# Shaping a minibinder against DNA polymerase V

Target, DNA polymerase V from Halomonadaceae (possibly a single domain): MHAQYLGPVDARPDPSLMFIDLSRYPASCYLMRAGDDAGVGGPVFEGDVLVVDEARHPSHGDLAVIMIDGVREVFQTLRVGPQFRFQPVGGGASRRIKPDLVLGVVVSLVRRCAA

Starting minibinder, 65 residues: MEEVEELIRELERVSYRLYNRYWDEDWEAAYSYWRAYRLYRRLLLEGRMSLEEAREIIERLRRQQ

Folding the sequences together gives this model.
Amino acid sequence: MHAQYLGPVDARPDPSLMFIDLSRYPASCYLMRAGDDAGVGGPVFEGDVLVVDEARHPSHGDLAVIMIDGVREVFQTLRVGPQFRFQPVGGGASRRIKPDLVLGVVVSLVRRCAA
Amino acid sequence: MEEVEELIRELERVSYRLYNRYWDEDWEAAYSYWRAYRLYRRLLLEGRMSLEEAREIIERLRRQQ
Repeated sequence: MHAQYLGPVDARPDPSLMFIDLSRYPASCYLMRAGDDAGVGGPVFEGDVLVVDEARHPSHGDLAVIMIDGVREVFQTLRVGPQFRFQPVGGGASRRIKPDLVLGVVVSLVRRCAA
Repeated sequence: MEEVEELIRELERVSYRLYNRYWDEDWEAAYSYWRAYRLYRRLLLEGRMSLEEAREIIERLRRQQ
């Protein structure tokens, strides 16, 4: 699943993001918006705002942001003994990813629902 | 400055050796060494870590190799 980088949480906010209390997140966090390839089964849906902590260590079950060919993509982290494998959100086979390609862990999903 | 640049180069060298040693055997350890290197490099460049602290960290990392 690809995601659009929106900037760090301590940057001047985009007006479309004013519904989010960004003051609660550490400066190591940044925002992304989930793309149209998020799939229908969750946990992420198109248009979700993802709060990503670049300082957080990935653990089993975490959603990790990984750089693939110049694009930020979201993967689920799967622990296999001392190794991690990463499965694309939205579908695809798990793969091994070098640790230096990991750009953080999703710590919040923010979704604006119609009232 | 040449002293900061030399320390960053040495920090990168010792951290990269540990990263390469572990990334196929212990992904979490490799990640930790890489992220720590990026943090220490940033602190040195911003003047928030002393040269003495950097030397202590480098020596500690050398002993882990």

The site combined a nonpolar patch (target P58, F84, F86, P99 and V102) with polar neighbors, including target E54, H57, R79, R96 and D100. The three-helix binder met it with helix 1, helix 2 and the loop between them, setting its W27 and Y31 against the patch.

Every structure and binding outcome here was predicted by computation, and none was measured. Each variant was made from the template, meaning the best design up to that point. Residues belong to the binder unless identified as the target's.

## Helix 2 and the preceding loop

The first variant combined D26M in the loop with E28Y and Y31T in helix 2, and was predicted to be deleterious. In the template, E28 lay against target H57 and F84 and formed a salt bridge with target R79. Y31 covered target H57, P58, P99 and V102 and hydrogen-bonded to the backbone of target R56. The variant could not be placed reliably. Threonine probably lacked the reach of tyrosine, although any of the swaps could have been responsible.

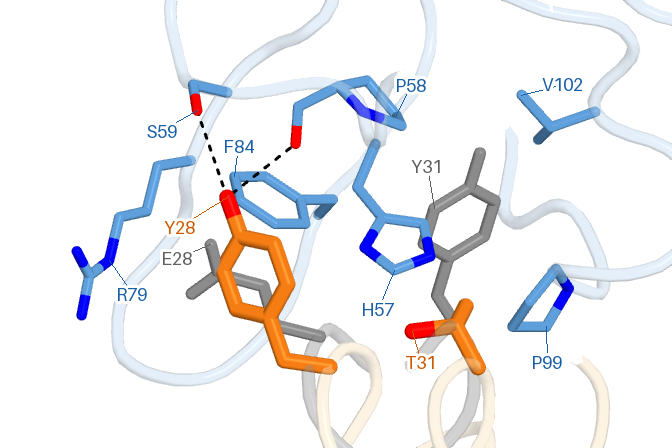
E28Y and Y31T near target H57, P58, R79 and F84, with old side chains in gray, new ones in orange and target residues in blue. Only one of the repeated predictions is pictured each time, with dashes for its possible hydrogen bonds; the text counts only contacts that most of the models share.

Y31L, S32L and R35L, all in helix 2, were together predicted to be neutral. L31 still met target H57 and P99 but gave up tyrosine's other contacts. S32 had only grazed target H57, R35 had hydrogen-bonded to the backbone of target E54, and neither replacement held a contact. Leucine apparently preserved enough nonpolar packing at position 31 in this combination, but the template was retained.

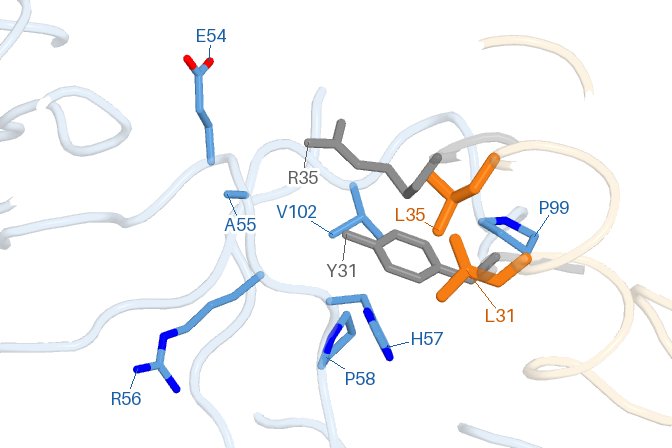
Y31L and R35L beside target E54, H57, P58 and P99.

For E25D, Y31R and R35L, the predicted effect was deleterious. Loop residue E25 had bonded to target Q83 through its backbone, and no dependable binding geometry emerged after the swaps. Since R35L had also appeared in the neutral variant, a plausible cause was the charge of R31 beside the target's prolines and valine, though E25D could not be excluded.

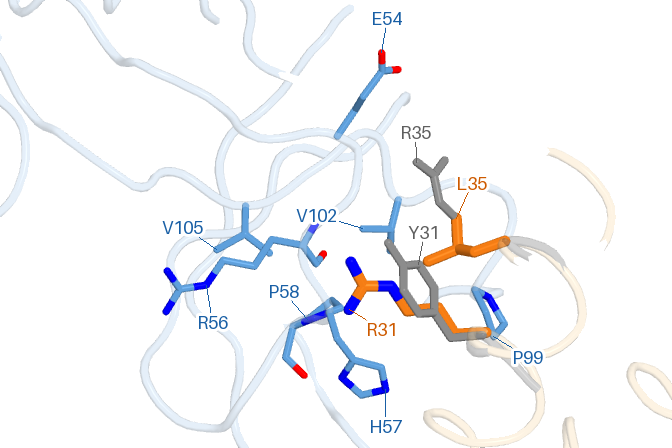
Y31R and R35L overlaid on the template's pose, near target E54, P58, P99 and V102.

The lone loop swap D26S was predicted to be deleterious. D26 had merely brushed target P82 and Q83, yet with serine the binder's position became uncertain. The contacts did not explain this; aspartate may have stabilized the loop or the start of helix 2.

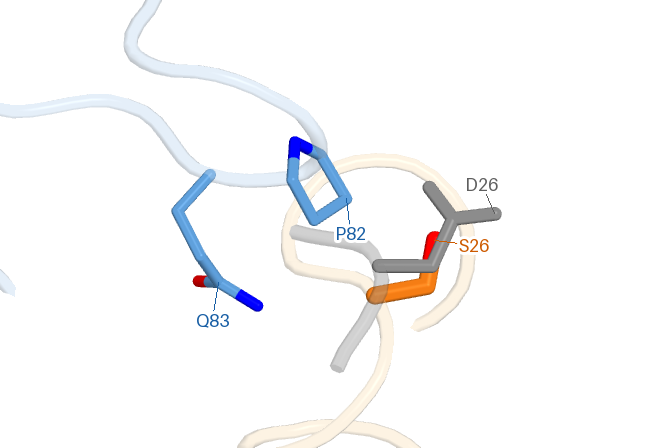
D26S next to target P82 and Q83.

Pairing E28T with W34E in helix 2 gave a deleterious prediction. The swaps removed the salt-bridge partner of target R79 and the ring that had rested on target D100, and no convincing complex was obtained. Repulsion between E34 and that aspartate was a reasonable, though unisolated, explanation.

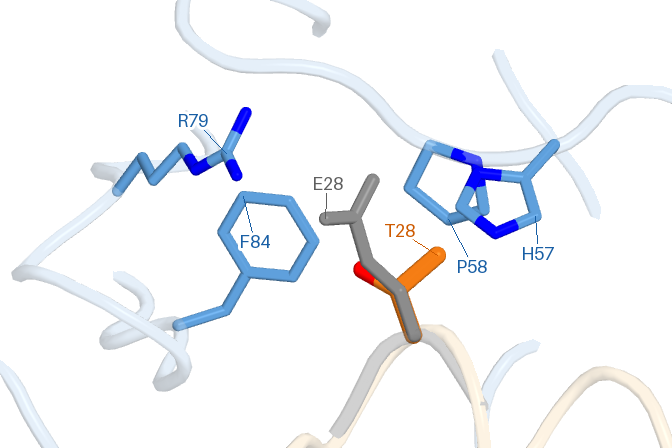
E28T overlaid on the template's pose, near target H57, P58, R79 and F84.

Y31E, made alone, was predicted to be deleterious. A carboxylate replaced the ring that had covered target P58, P99 and V102, and the variant had no well-defined placement. Burying a charge is costly, and the results with threonine, leucine, arginine and glutamate were all consistent with a need for a sizable hydrophobic side chain here.

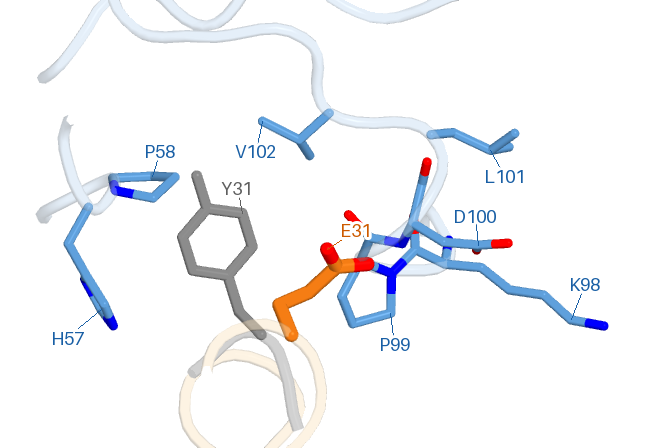
Y31E overlaid on the template's pose, near target H57, P58, P99 and V102.

The variant carrying D24Y in the loop and E28D in helix 2 was predicted to be deleterious. D24 had made a salt bridge with target R96 and a backbone hydrogen bond to target Q83. Tyrosine removed that charge, while aspartate shortened the side chain reaching toward target R79 and F84. The resulting complex was too uncertain to show which mattered.

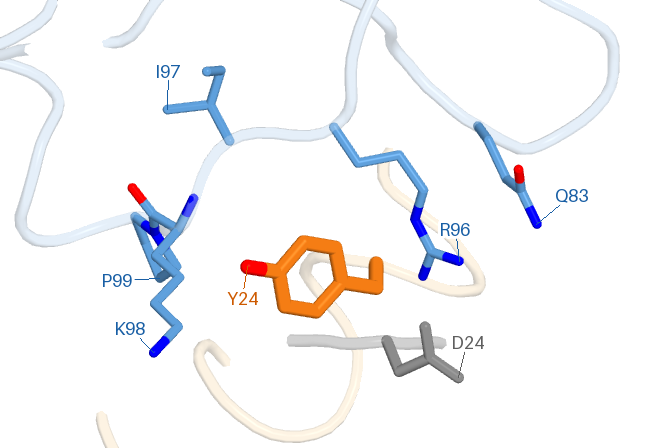
D24Y beside target Q83 and R96.

## Contacts around target P99 and D100

A30G and W34D, both in helix 2, were jointly predicted to be deleterious. A30 had lightly touched target P99, and W34 had leaned on target D100; their replacements could not be positioned with confidence. An acid at position 34 may again have repelled the target's aspartate, and glycine may have loosened the helix.

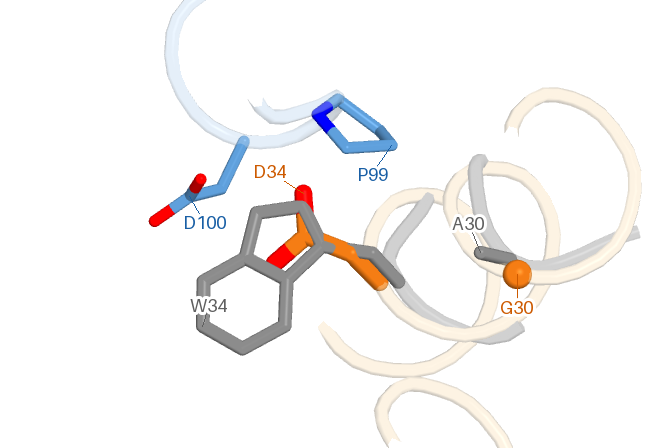
W34D and A30G overlaid on the template's pose, with target P99 and D100.

Combining W23V in helix 1 with Y31L had a deleterious predicted effect. W23 had spread across target R96, K98 and P99, a span valine could hardly cover, and no reliable arrangement was found. Because L31 had been tolerated earlier, suspicion fell on W23V, or on shrinking both aromatic residues at once. The starting design remained the template.

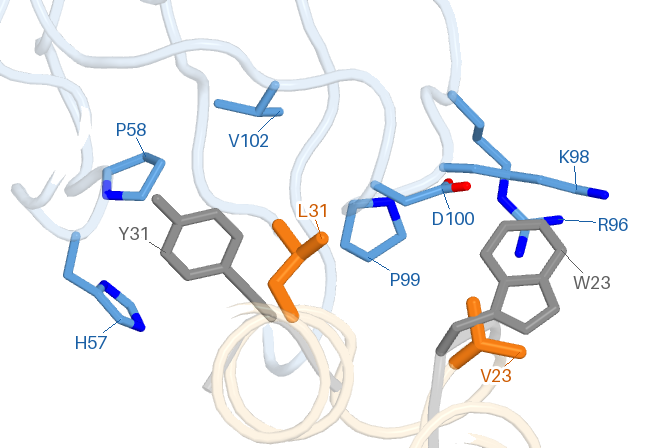
Y31L and W23V overlaid on the template's pose, near target H57, R96, K98 and P99.

## The edge along target Q83, H57 and E54

Y16L in helix 1 and E25W in the loop were predicted to be beneficial, and both entered the template. Position 16 had no lasting target contact before or after, and W25 kept the backbone hydrogen bond to target Q83. Elsewhere, Y19 gained a hydrogen bond to the backbone of target D100, and the D24 backbone gained one to target R96. The benefit therefore seemed indirect and could not be assigned to either swap.

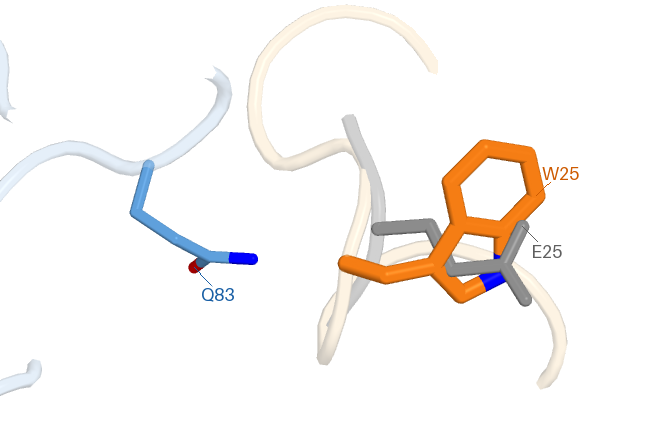
E25W beside target Q83.

On its own, E28S in helix 2 was predicted to be beneficial and was carried forward. Serine gave up the salt bridge with target R79 and the contact with target F84, but stayed against target H57 and hydrogen-bonded to it. Neighboring W27 now also reached that histidine and recovered a backbone hydrogen bond with target P82. A small hydroxyl side chain may have allowed a closer fit. Threonine, its nearest relative, had been tried only alongside W34E.

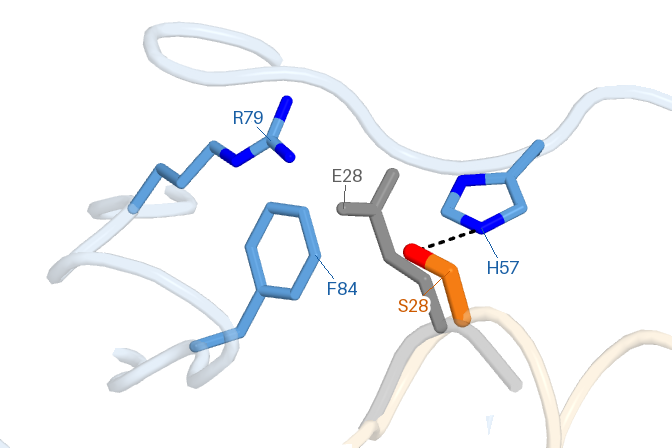
E28S with target H57, R79 and F84.

Farther along helix 2, R35S gave a beneficial prediction and joined the template. Arginine's hydrogen bond to the backbone of target E54 became a glancing contact, and the binder shifted. A30 settled onto target P99, Y31 onto target R56, and R38 bonded to the backbone of target D100. In exchange, D24 lost its bond to target Q83 and its salt bridge with target R96, and W27 its bond with target P82. Removing the long side chain perhaps let helix 2 seat better.

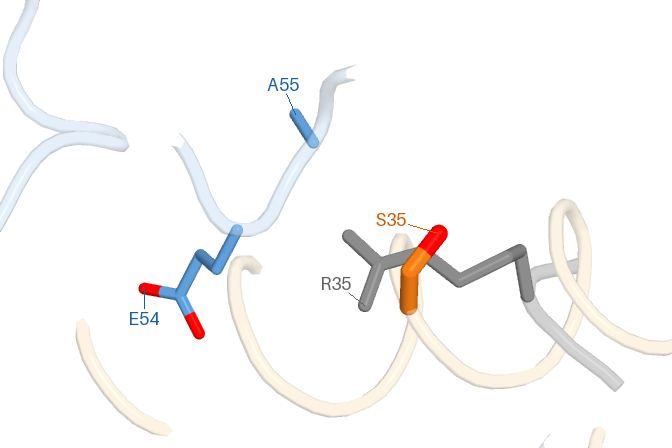
R35S next to target E54 and A55.

## Along helix 2, from target H57 to D10

E46Q in helix 2 and A54V in helix 3 were predicted to be beneficial, and the pair was kept. E46 had held a negative charge near target D10, whereas neutral Q46 lightly touched target P8 and D10. L39 also gained contact with target E54. Position 54 of the binder made no persistent contact in either form, so relief of repulsion was the likelier explanation, although the swaps were not separated.

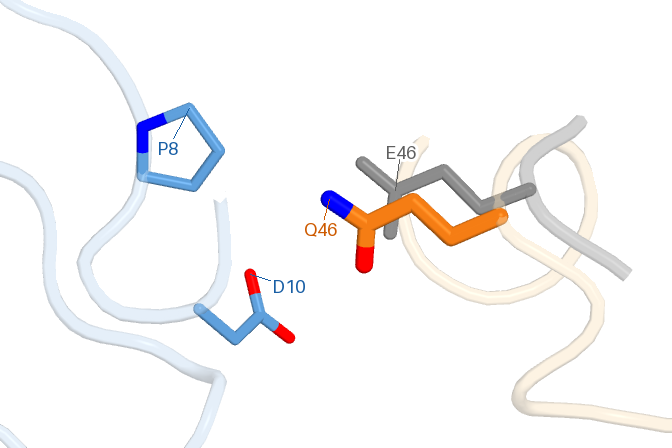
E46Q near target P8 and D10.

With S35G and R38G in helix 2, the prediction was strongly deleterious. S35 had only skimmed target E54, but R38 had hydrogen-bonded to the backbone of target D100 and V102 and lain against target L103. The variant yielded no trustworthy complex. Glycine could supply none of those side-chain contacts, and two glycines about a turn apart probably destabilized the helix as well.

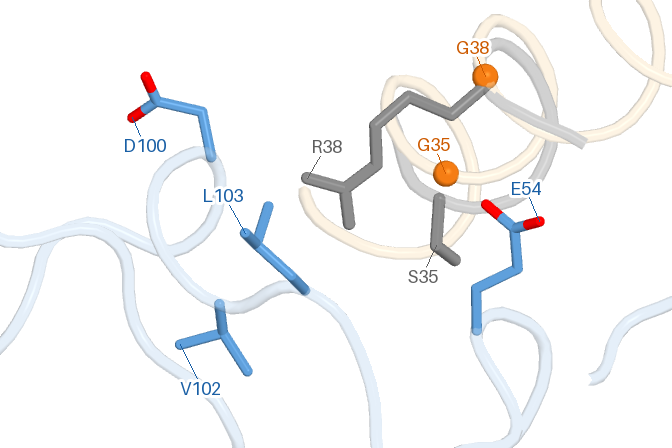
R38G and S35G overlaid on the template's pose, near target E54, D100, V102 and L103.

The reversion S28E, together with Q65L at the C terminus, was predicted to be deleterious. Glutamate touched target H57 and F84 but lacked serine's hydrogen bond. W27 lost contact with target H57, and Y31 left target P58 and traded its bond to the backbone of target R56 for bonds to that of target E54 and G104. As position 65 held no contact either way, the result supported the preference for serine over glutamate at position 28.

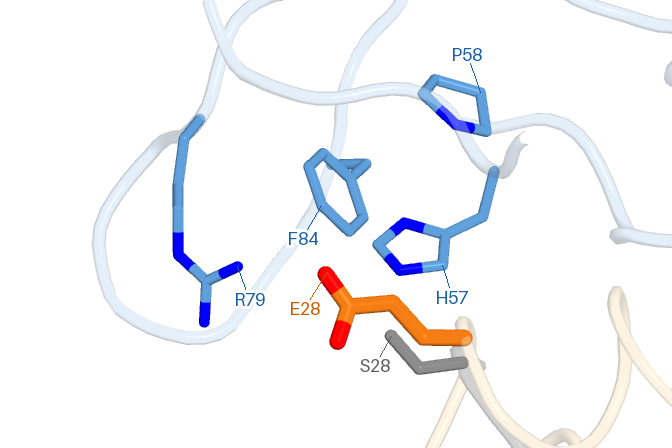
S28E with target H57, P58, R79 and F84.

M1S at the N terminus, L16R in helix 1 and R48H in the loop after helix 2 were collectively predicted to be beneficial and were adopted. Positions 1 and 16 had no stable target contact before or after. R48 had formed a salt bridge with target D10, whereas H48 rested against it and hydrogen-bonded to it. Q46 gained a hydrogen bond to the same aspartate and R42 met target P8, while L39 left target E54. The compact histidine may have improved the local fit, but its contribution was not isolated.

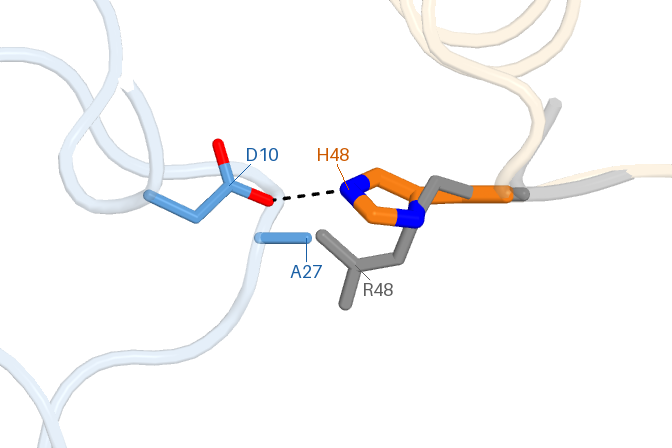
R48H near target D10 and A27.

## The assembled interface

This last variant was the best overall: SEEVEELIRELERVSRRLYNRYWDWDWSAAYSYWSAYRLYRRLLLQGHMSLEEVREIIERLRRQQ

It differed from the start by M1S, Y16R, E25W, E28S, R35S, E46Q, R48H and A54V. Together these swaps were predicted to be strongly beneficial, and the interface was modelled with confidence.

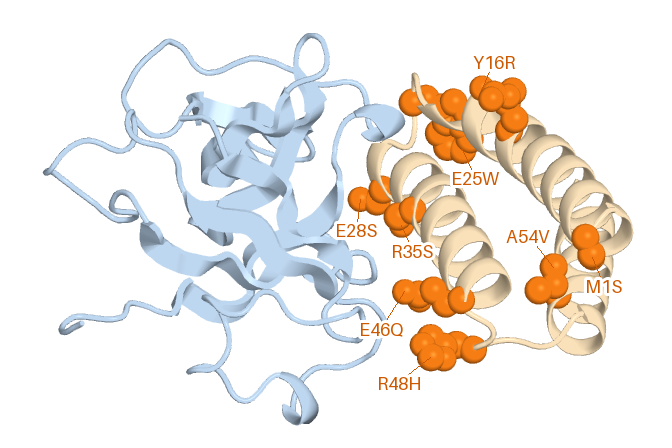
The final complex, with the target in pale blue, the binder in pale orange and side chains that differ from the start as orange spheres.

The predictions favored an aromatic center: W27 and Y31 on the target's nonpolar patch, flanked by Y19 and W34 at target D100 and W23 at target K98. Serine was preferred to the longer, charged originals at position 28, beside target H57, and at position 35. Beyond these, R38 bonded to the target backbone, R42 paired with target E54, and L39 and L43 lay on target S28 and A27, respectively. Near target D10, the favored side chains were polar hydrogen-bond donors, Q46 and H48.

The same predictions argued against glutamate at position 31 and serine at position 26. Less directly, because the swaps came in combination, they disfavored threonine or arginine at 31, a small residue at 23, acids facing target D100 or D10, and glycines within helix 2.